Designing a nanobody against ribosomal protein bL9

The target is the bacterial large ribosomal subunit protein bL9, possibly just one domain of it: MQVIMTATGEVKQVPNGYARNYLLPHKLATAATPEAIVQADAQQAQRAADQAAQQSVYSALAAKVAGTTVTYEVKASEAGRLFRAVHAEDIVGQLQSQGIVVPALSVTVPPIKQVGAYEATLRLPDQPACHFTVTIIAQ

The starting nanobody, numbered sequentially and not by an antibody scheme, is: QVQLVESGGGLVQPGGSLRLSCAASRSLDSSYVMGWYRQAPGKERESVASHFSPDDTDYADSVKGRFTISRDNAKNTVYLQMNSLKPEDTAVYYCTTFNLRTFRVSWGQGTQVTVSS

Backbone model:
Amino acid sequence: MQVIMTATGEVKQVPNGYARNYLLPHKLATAATPEAIVQADAQQAQRAADQAAQQSVYSALAAKVAGTTVTYEVKASEAGRLFRAVHAEDIVGQLQSQGIVVPALSVTVPPIKQVGAYEATLRLPDQPACHFTVTIIAQ
Amino acid sequence: QVQLVESGGGLVQPGGSLRLSCAASRSLDSSYVMGWYRQAPGKERESVASHFSPDDTDYADSVKGRFTISRDNAKNTVYLQMNSLKPEDTAVYYCTTFNLRTFRVSWGQGTQVTVSS
Repeated sequence: MQVIMTATGEVKQVPNGYARNYLLPHKLATAATPEAIVQADAQQAQRAADQAAQQSVYSALAAKVAGTTVTYEVKASEAGRLFRAVHAEDIVGQLQSQGIVVPALSVTVPPIKQVGAYEATLRLPDQPACHFTVTIIAQ
Repeated sequence: QVQLVESGGGLVQPGGSLRLSCAASRSLDSSYVMGWYRQAPGKERESVASHFSPDDTDYADSVKGRFTISRDNAKNTVYLQMNSLKPEDTAVYYCTTFNLRTFRVSWGQGTQVTVSS
């Protein structure tokens, strides 16, 4: 008997007794009618298309950020000490002001308290970590 | 959830032009990446164009210089201007959104573009 596994959406051939006495009564699977198989295949194709689109966007974002320099002008003392530390969320905001939108928690950097150049890291799902430069300059 | 409706597909001769439109059901801010994908018979769905911002658009190599993606936020609409069309451009074209805050992808139902002499 063919069944559609509830957890995965996969169409499987299983023994009739296993399906009738275990999978179907416990809702671990549903009957694989021709109509249900067509629907399950369409749903799997749609999930694959979603995943490919997600990875395409993440890959493009990583490529736009990798090796770039983000310049951030802030108030600093004459010795170059910042009046307020610059954190990852400030860098996300600076990227957004330059037209690059990244997920809020995708950027990591140690708090920055001095003018200078620093390495920040962008982490996106299922992508290698990518690095970029943050340059902090005095207004 | 964003609903997307494509229009503007049709039959065109090689070298011709078409403009595809994609209307979104609600206002989309800068956290949405808008895009176009296409699928020819027997082939996988492939990226055609993506709009990250007015100054940040990406194109597949096969369409660079011929296709232009643009976005009209007042009309909640994204466009694909397709010039110098070739038979190889024949496909169903799908509009997409990708929400960078929620990671959700939305797809339109697709519009057929056929380029033949």

All structures and outcomes here are computed predictions, and none is an experimental measurement.

Step 1. With the starting design as our reference, we make S53D in CDR2, where the serine only grazes the target's Gly99. The edit is predicted to be deleterious, and we set it aside. The aspartate is just as marginal, but the binder's Phe52 loses the target's Leu61, and its Asp58 loses a salt bridge to Lys64. The new charge may unsettle the surrounding loop.

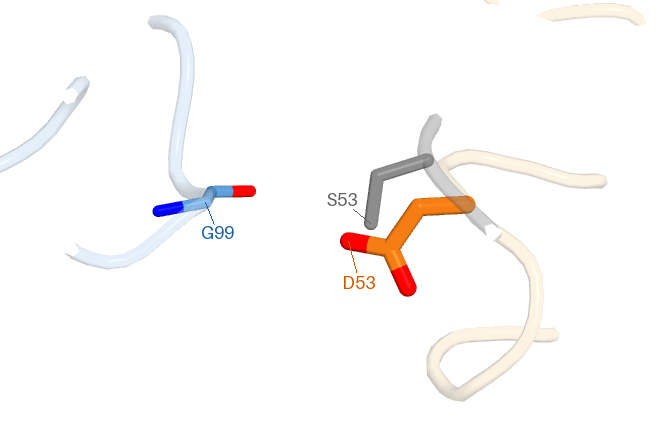
S53D near the target's Gly99, with the old side chain gray, the new one orange and target residues blue. Only one of the repeated predictions is pictured each time, with dashes for its possible hydrogen bonds; a bond that most other predictions lack is treated as absent in the text.

Step 2. Now we pair S30R in CDR1 with F52Q in CDR2. Ser30 brushes the target's Gln96 and Val101, while Phe52 rests against a helix, on Val57, Ala60, Leu61 and Lys64. The variant scores far below the reference and is dropped. Both new side chains hardly reach the target, and the binder loses its Asp58 salt bridge and its Val105 contact with the target's Ala53. Stripping the ring from a largely hydrophobic patch is the likely cause, though Arg30 may contribute.

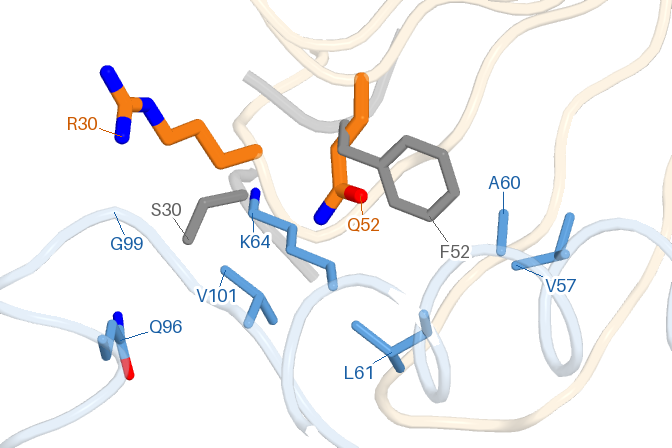
F52Q and S30R, with the target's Val57, Ala60, Leu61, Lys64, Gln96 and Val101.

Step 3. We turn to CDR3 with L100V and R101E. Leu100 lies against the target's Val101, and Arg101 has no lasting contact. The pair is predicted to improve binding and becomes the reference. Val100 keeps the leucine's partner, while Glu101 meets the target's Pro103 and hydrogen-bonds to the backbone of Ala104. The binder's Phe103 also gains the target's Pro125. A carboxylate suits an exposed backbone NH, which may explain part of the gain, but this step cannot separate the edits.

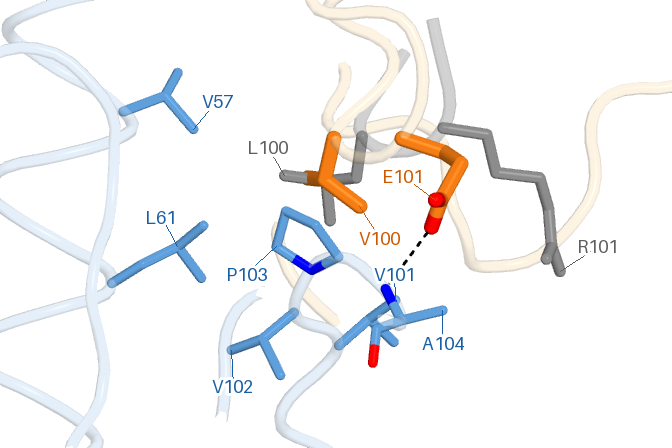
L100V and R101E beside the target's Val101, Pro103 and Ala104.

Step 4. F52L replaces the ring that covers the target's Val57, Ala60, Leu61 and Lys64. This is predicted to impair binding, so phenylalanine stays. Leucine holds only Ala60, and the binder's Asp58 again loses its salt bridge. Hydrophobicity alone seems insufficient here, probably because the patch calls for a broad, flat side chain.

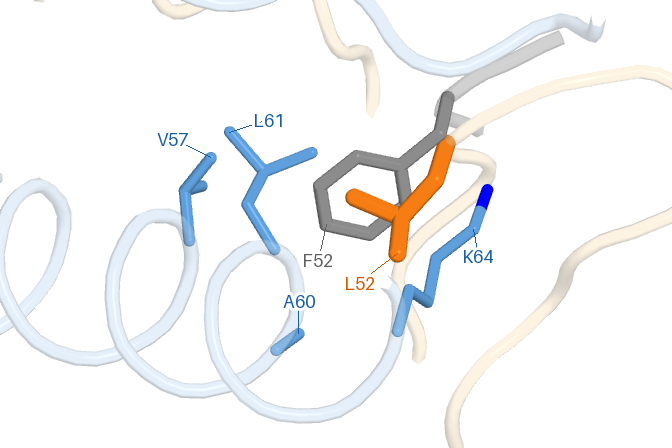
F52L facing the target's Val57, Ala60, Leu61 and Lys64.

Step 5. We combine F52Y with E101L. Phe52 sits on that same helical patch, and Glu101 engages the target's Pro103 and Ala104 backbone. The result is inferior by the score and is not kept. Tyr52 retains the patch except for Leu61, which the binder's Val100 picks up. Leu101 moves onto the target's Val101 and cannot make the glutamate's hydrogen bond. The Asp58 salt bridge goes too, as do the binder's contacts from Phe103 to Pro125 and from Val105 to Ala53. The missing hydrogen bond is a plausible cause, though both positions have changed.

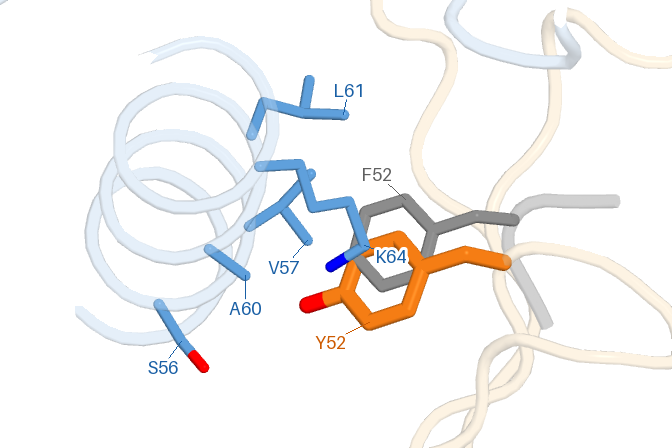
F52Y beside the target's Ser56, Val57, Ala60, Leu61 and Lys64.

Step 6. F52K and V100S alter the ring on the target's helix and the valine against the target's Val101. Together they are predicted to be severely damaging, and we discard them. The model finds no reliable placement for the binder, so we cannot read new contacts. Presumably two hydrophobic anchors are too much to lose, and a lysine near the target's Lys64 could add repulsion.

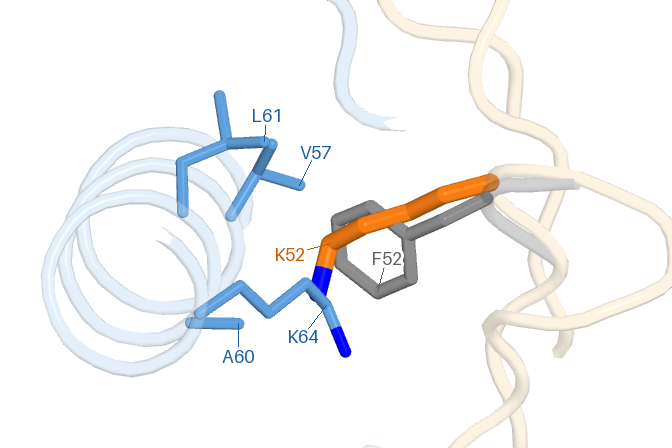
F52K laid onto the earlier design's pose, with the target's Val57, Ala60, Leu61 and Lys64.

Step 7. F98V shrinks a CDR3 residue that leans on the target's Gln54, Val57 and Tyr58. It is predicted to be advantageous, and we carry it forward. Val98 sits on Ala53 and Val57, and the binder's Val100 now reaches Leu61, although its Val105 lets go of Ala53. A compact side chain may let the loop settle more comfortably against the helix.

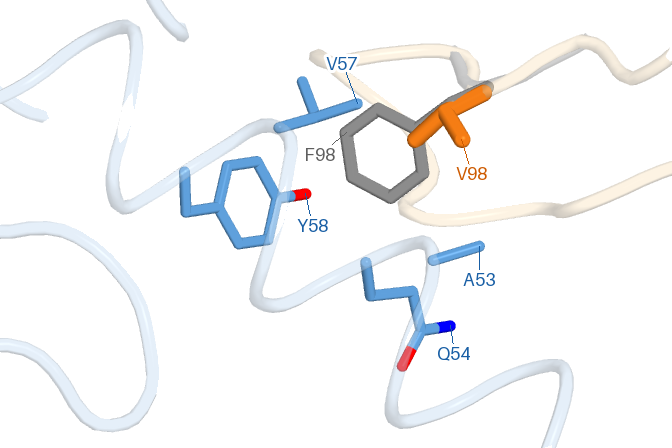
F98V against the target's Ala53, Gln54, Val57 and Tyr58.

Step 8. V100L restores the original leucine where valine now touches the target's Leu61 and Val101. It scores below the reference, so valine remains. Leucine keeps both partners and adds Tyr58, which means that lost contacts cannot explain the result. The shorter, beta-branched valine may simply fit this space or support the loop better.

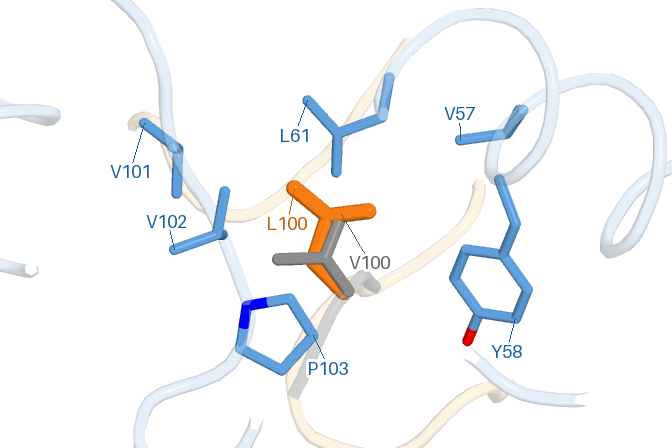
V100L among the target's Tyr58, Leu61, Val101 and Pro103.

Step 9. In CDR1, S30I replaces the serine that skims the target's Gln96 and Val101. The edit is predicted to be neutral, and the reference is unchanged. Isoleucine makes fuller contact with both residues, yet this edge of the interface apparently offers little reward for it.

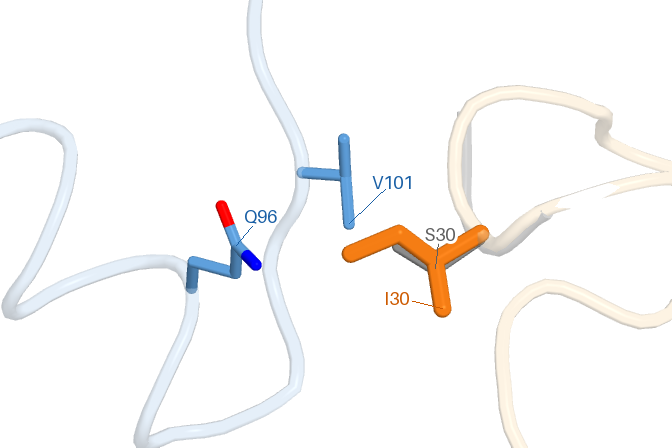
S30I next to the target's Gln96 and Val101.

Step 10. V100F puts an aromatic ring in place of the valine touching the target's Leu61 and Val101. It is predicted to be strongly deleterious, and we reject it. The ring keeps those partners and reaches Tyr58 and Pro103 as well. Valine, leucine and phenylalanine thus fare progressively worse as they grow, which suggests crowding, however rich the contacts look.

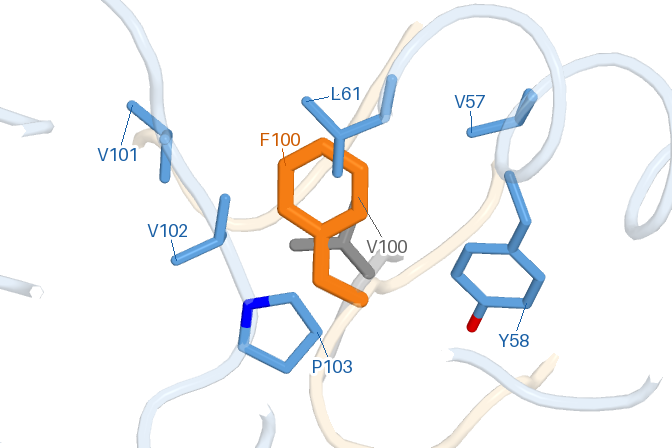
V100F among the target's Tyr58, Leu61, Val101 and Pro103.

Step 11. D58E lengthens the CDR2 acid that forms a salt bridge with the target's Lys64. The edit is predicted to be tolerated, with no real gain, so we keep aspartate. The bridge survives, while the binder's Val100 adds the target's Val102 and its Glu101 settles against Ala104. A flexible lysine can probably accommodate either length of acid.

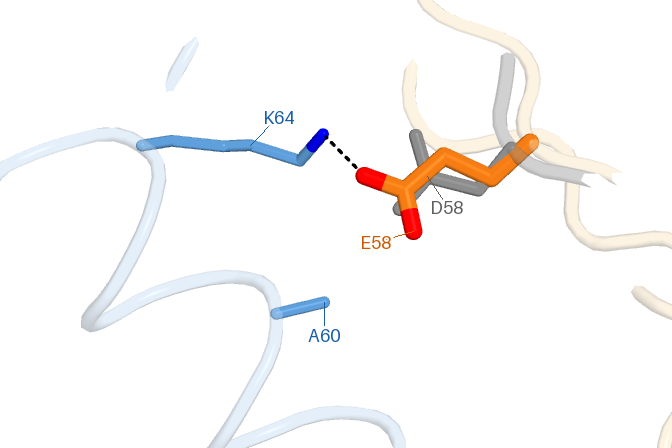
D58E with the target's Ala60 and Lys64.

Step 12. Next come S31D in CDR1 and D56N in CDR2. Ser31 scarcely meets the target's Val101, while Asp56 lies against Lys64 and forms a salt bridge with it. The pair scores about level with the reference and is not adopted. Asp31 remains peripheral. Asn56 still touches Lys64 but trades the salt bridge for a hydrogen bond to the target's Gly99 backbone, which the binder's Ser53 now also bonds to. These bonds may offset the lost charge pairing.

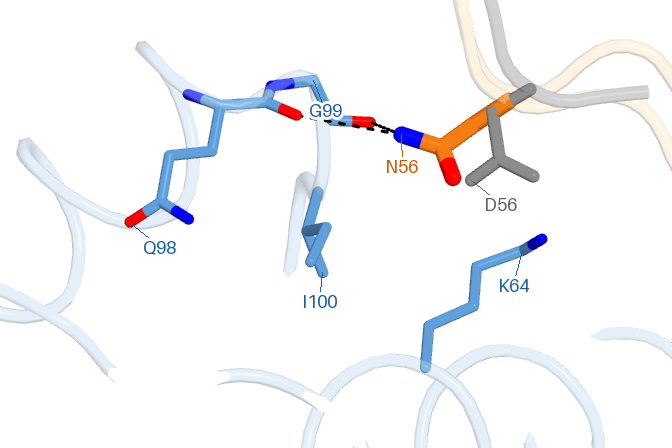
D56N near the target's Lys64, Gln98, Gly99 and Ile100.

Step 13. Back in CDR3, we make N99F and F103R. Asn99 only brushes the target's Tyr58, while Phe103 rests on Tyr58 and Pro125 and makes a backbone hydrogen bond with Gln54. This variant is superior by the score and becomes the reference. Phe99 stays marginal. Arg103 keeps the old contacts and adds packing on Gln54, a backbone hydrogen bond with Tyr58 and a salt bridge to the target's Asp126. The binder's Val100 gains the target's Val102 and Pro103, and its Val105 regains Ala53. Arginine plausibly suits this site because its long stem packs while its tip reaches an acid, though Phe99 may share the credit.

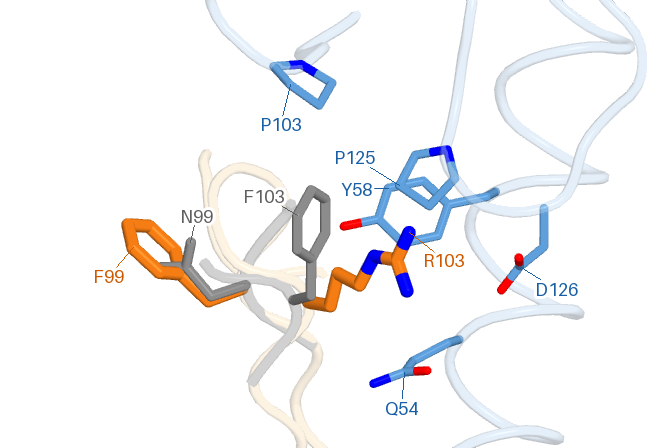
F103R and N99F with the target's Gln54, Tyr58, Pro125 and Asp126.

Step 14. We try S31A with F52L. Ser31 is at the fringe of the target's Val101, and Phe52 still spans Val57, Ala60, Leu61 and Lys64. The combination is predicted to impair binding and is dropped. Ala31 stays at the fringe, Leu52 covers only Ala60 and Leu61, and the Asp58 salt bridge disappears. This echoes step 4, so the leucine is probably responsible.

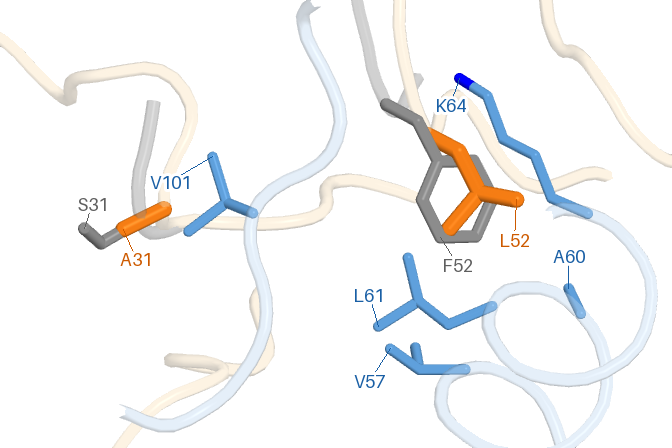
F52L and S31A with the target's Val57, Ala60, Leu61, Lys64 and Val101.

Step 15. S31Y and V33I enlarge two CDR1 residues, the serine just within reach of the target's Val101 and the valine resting on Val57. The pair is predicted to be neutral, and we leave it behind. Tyr31 lies against Gln96 and Val101, while Ile33 keeps Val57. As in step 9, extra bulk along this edge seems to buy little.

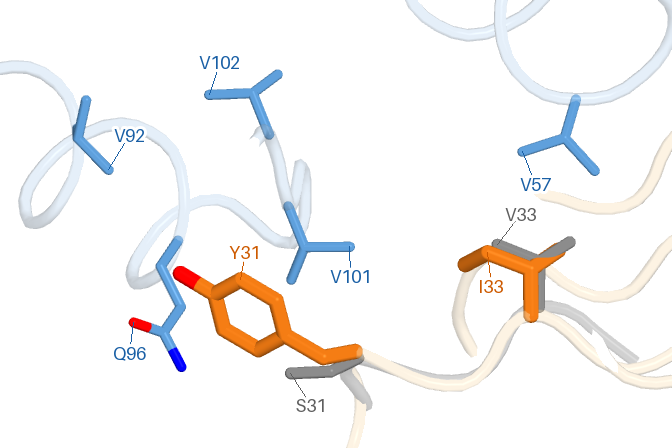
S31Y and V33I with the target's Val57, Gln96 and Val101.

Step 16. F52Y, now on its own, adds a hydroxyl to the ring over the target's Val57, Ala60, Leu61 and Lys64. It is predicted to be tolerated without benefit, so we retain phenylalanine. Tyrosine gives up Val57 but holds the rest, and the Asp58 salt bridge persists. Either ring appears to serve, which casts suspicion on E101L in step 5, although the reference has changed since then.

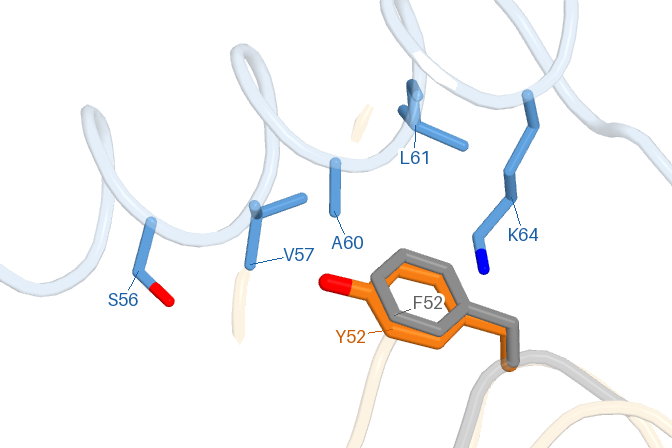
F52Y facing the target's Val57, Ala60, Leu61 and Lys64.

Step 17. We make T102A and R103V in CDR3. Thr102 grazes the target's Tyr58, while Arg103 engages Gln54, Tyr58, Pro125 and Asp126. The variant scores below the reference and is not kept. Ala102 touches Gln54 and Tyr58 only lightly, and Val103 retains just its packing on Gln54, without the hydrogen bonds or salt bridge. The contacts that the binder's Val100 and Val105 gained in step 13 also vanish. Losing the arginine's reach is the likelier cause, though the edits are not tested separately.

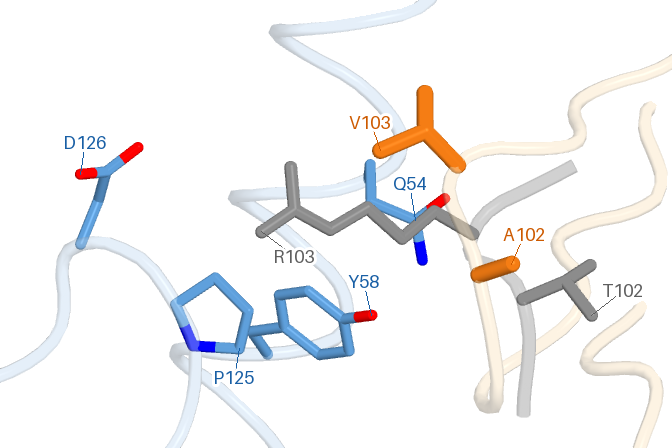
R103V and T102A with the target's Gln54, Tyr58, Pro125 and Asp126.

The best design is the one from step 13, carrying F98V, N99F, L100V, R101E and F103R, all in CDR3. It scores far above the start, and its interface is predicted with confidence.

Its sequence is: QVQLVESGGGLVQPGGSLRLSCAASRSLDSSYVMGWYRQAPGKERESVASHFSPDDTDYADSVKGRFTISRDNAKNTVYLQMNSLKPEDTAVYYCTTVFVETRRVSWGQGTQVTVSS

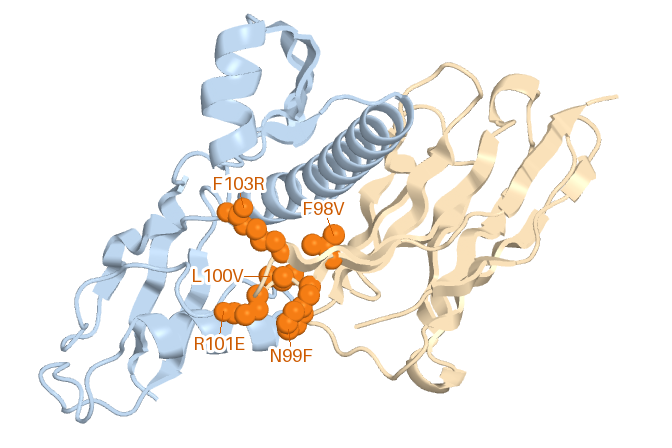
The whole final complex, with the target pale blue, the binder pale orange and the side chains that differ from the start as orange spheres.

So what does this target want? Along its helix, the predictions favor an aromatic ring at binder position 52, over Ala60 and Leu61, with acids nearby to meet Lys64. Binder position 58 accepts aspartate or glutamate, and its salt bridge is missing from several poorer designs, while position 56 appears to tolerate asparagine. The binder's Val33, Tyr37, Val105 and Trp107 cover more of the helix, from the target's Ala49 to Val57, although the last three are never varied.

In CDR3, the predictions favor compact valines at 98 and 100, the first on the target's Ala53 and Val57 and the second between Leu61 and the loop from Val101 to Pro103. They also favor a glutamate at binder position 101 for the target's Ala104 backbone and an arginine at 103 for Tyr58 and Asp126, though each is tested only alongside another edit.

They argue against replacing the ring at binder position 52 with an aliphatic or polar side chain, adding bulk at 98 or 100, and placing aspartate at 53. Larger side chains at 30 and 31 can add contact, but bring no predicted gain in binding.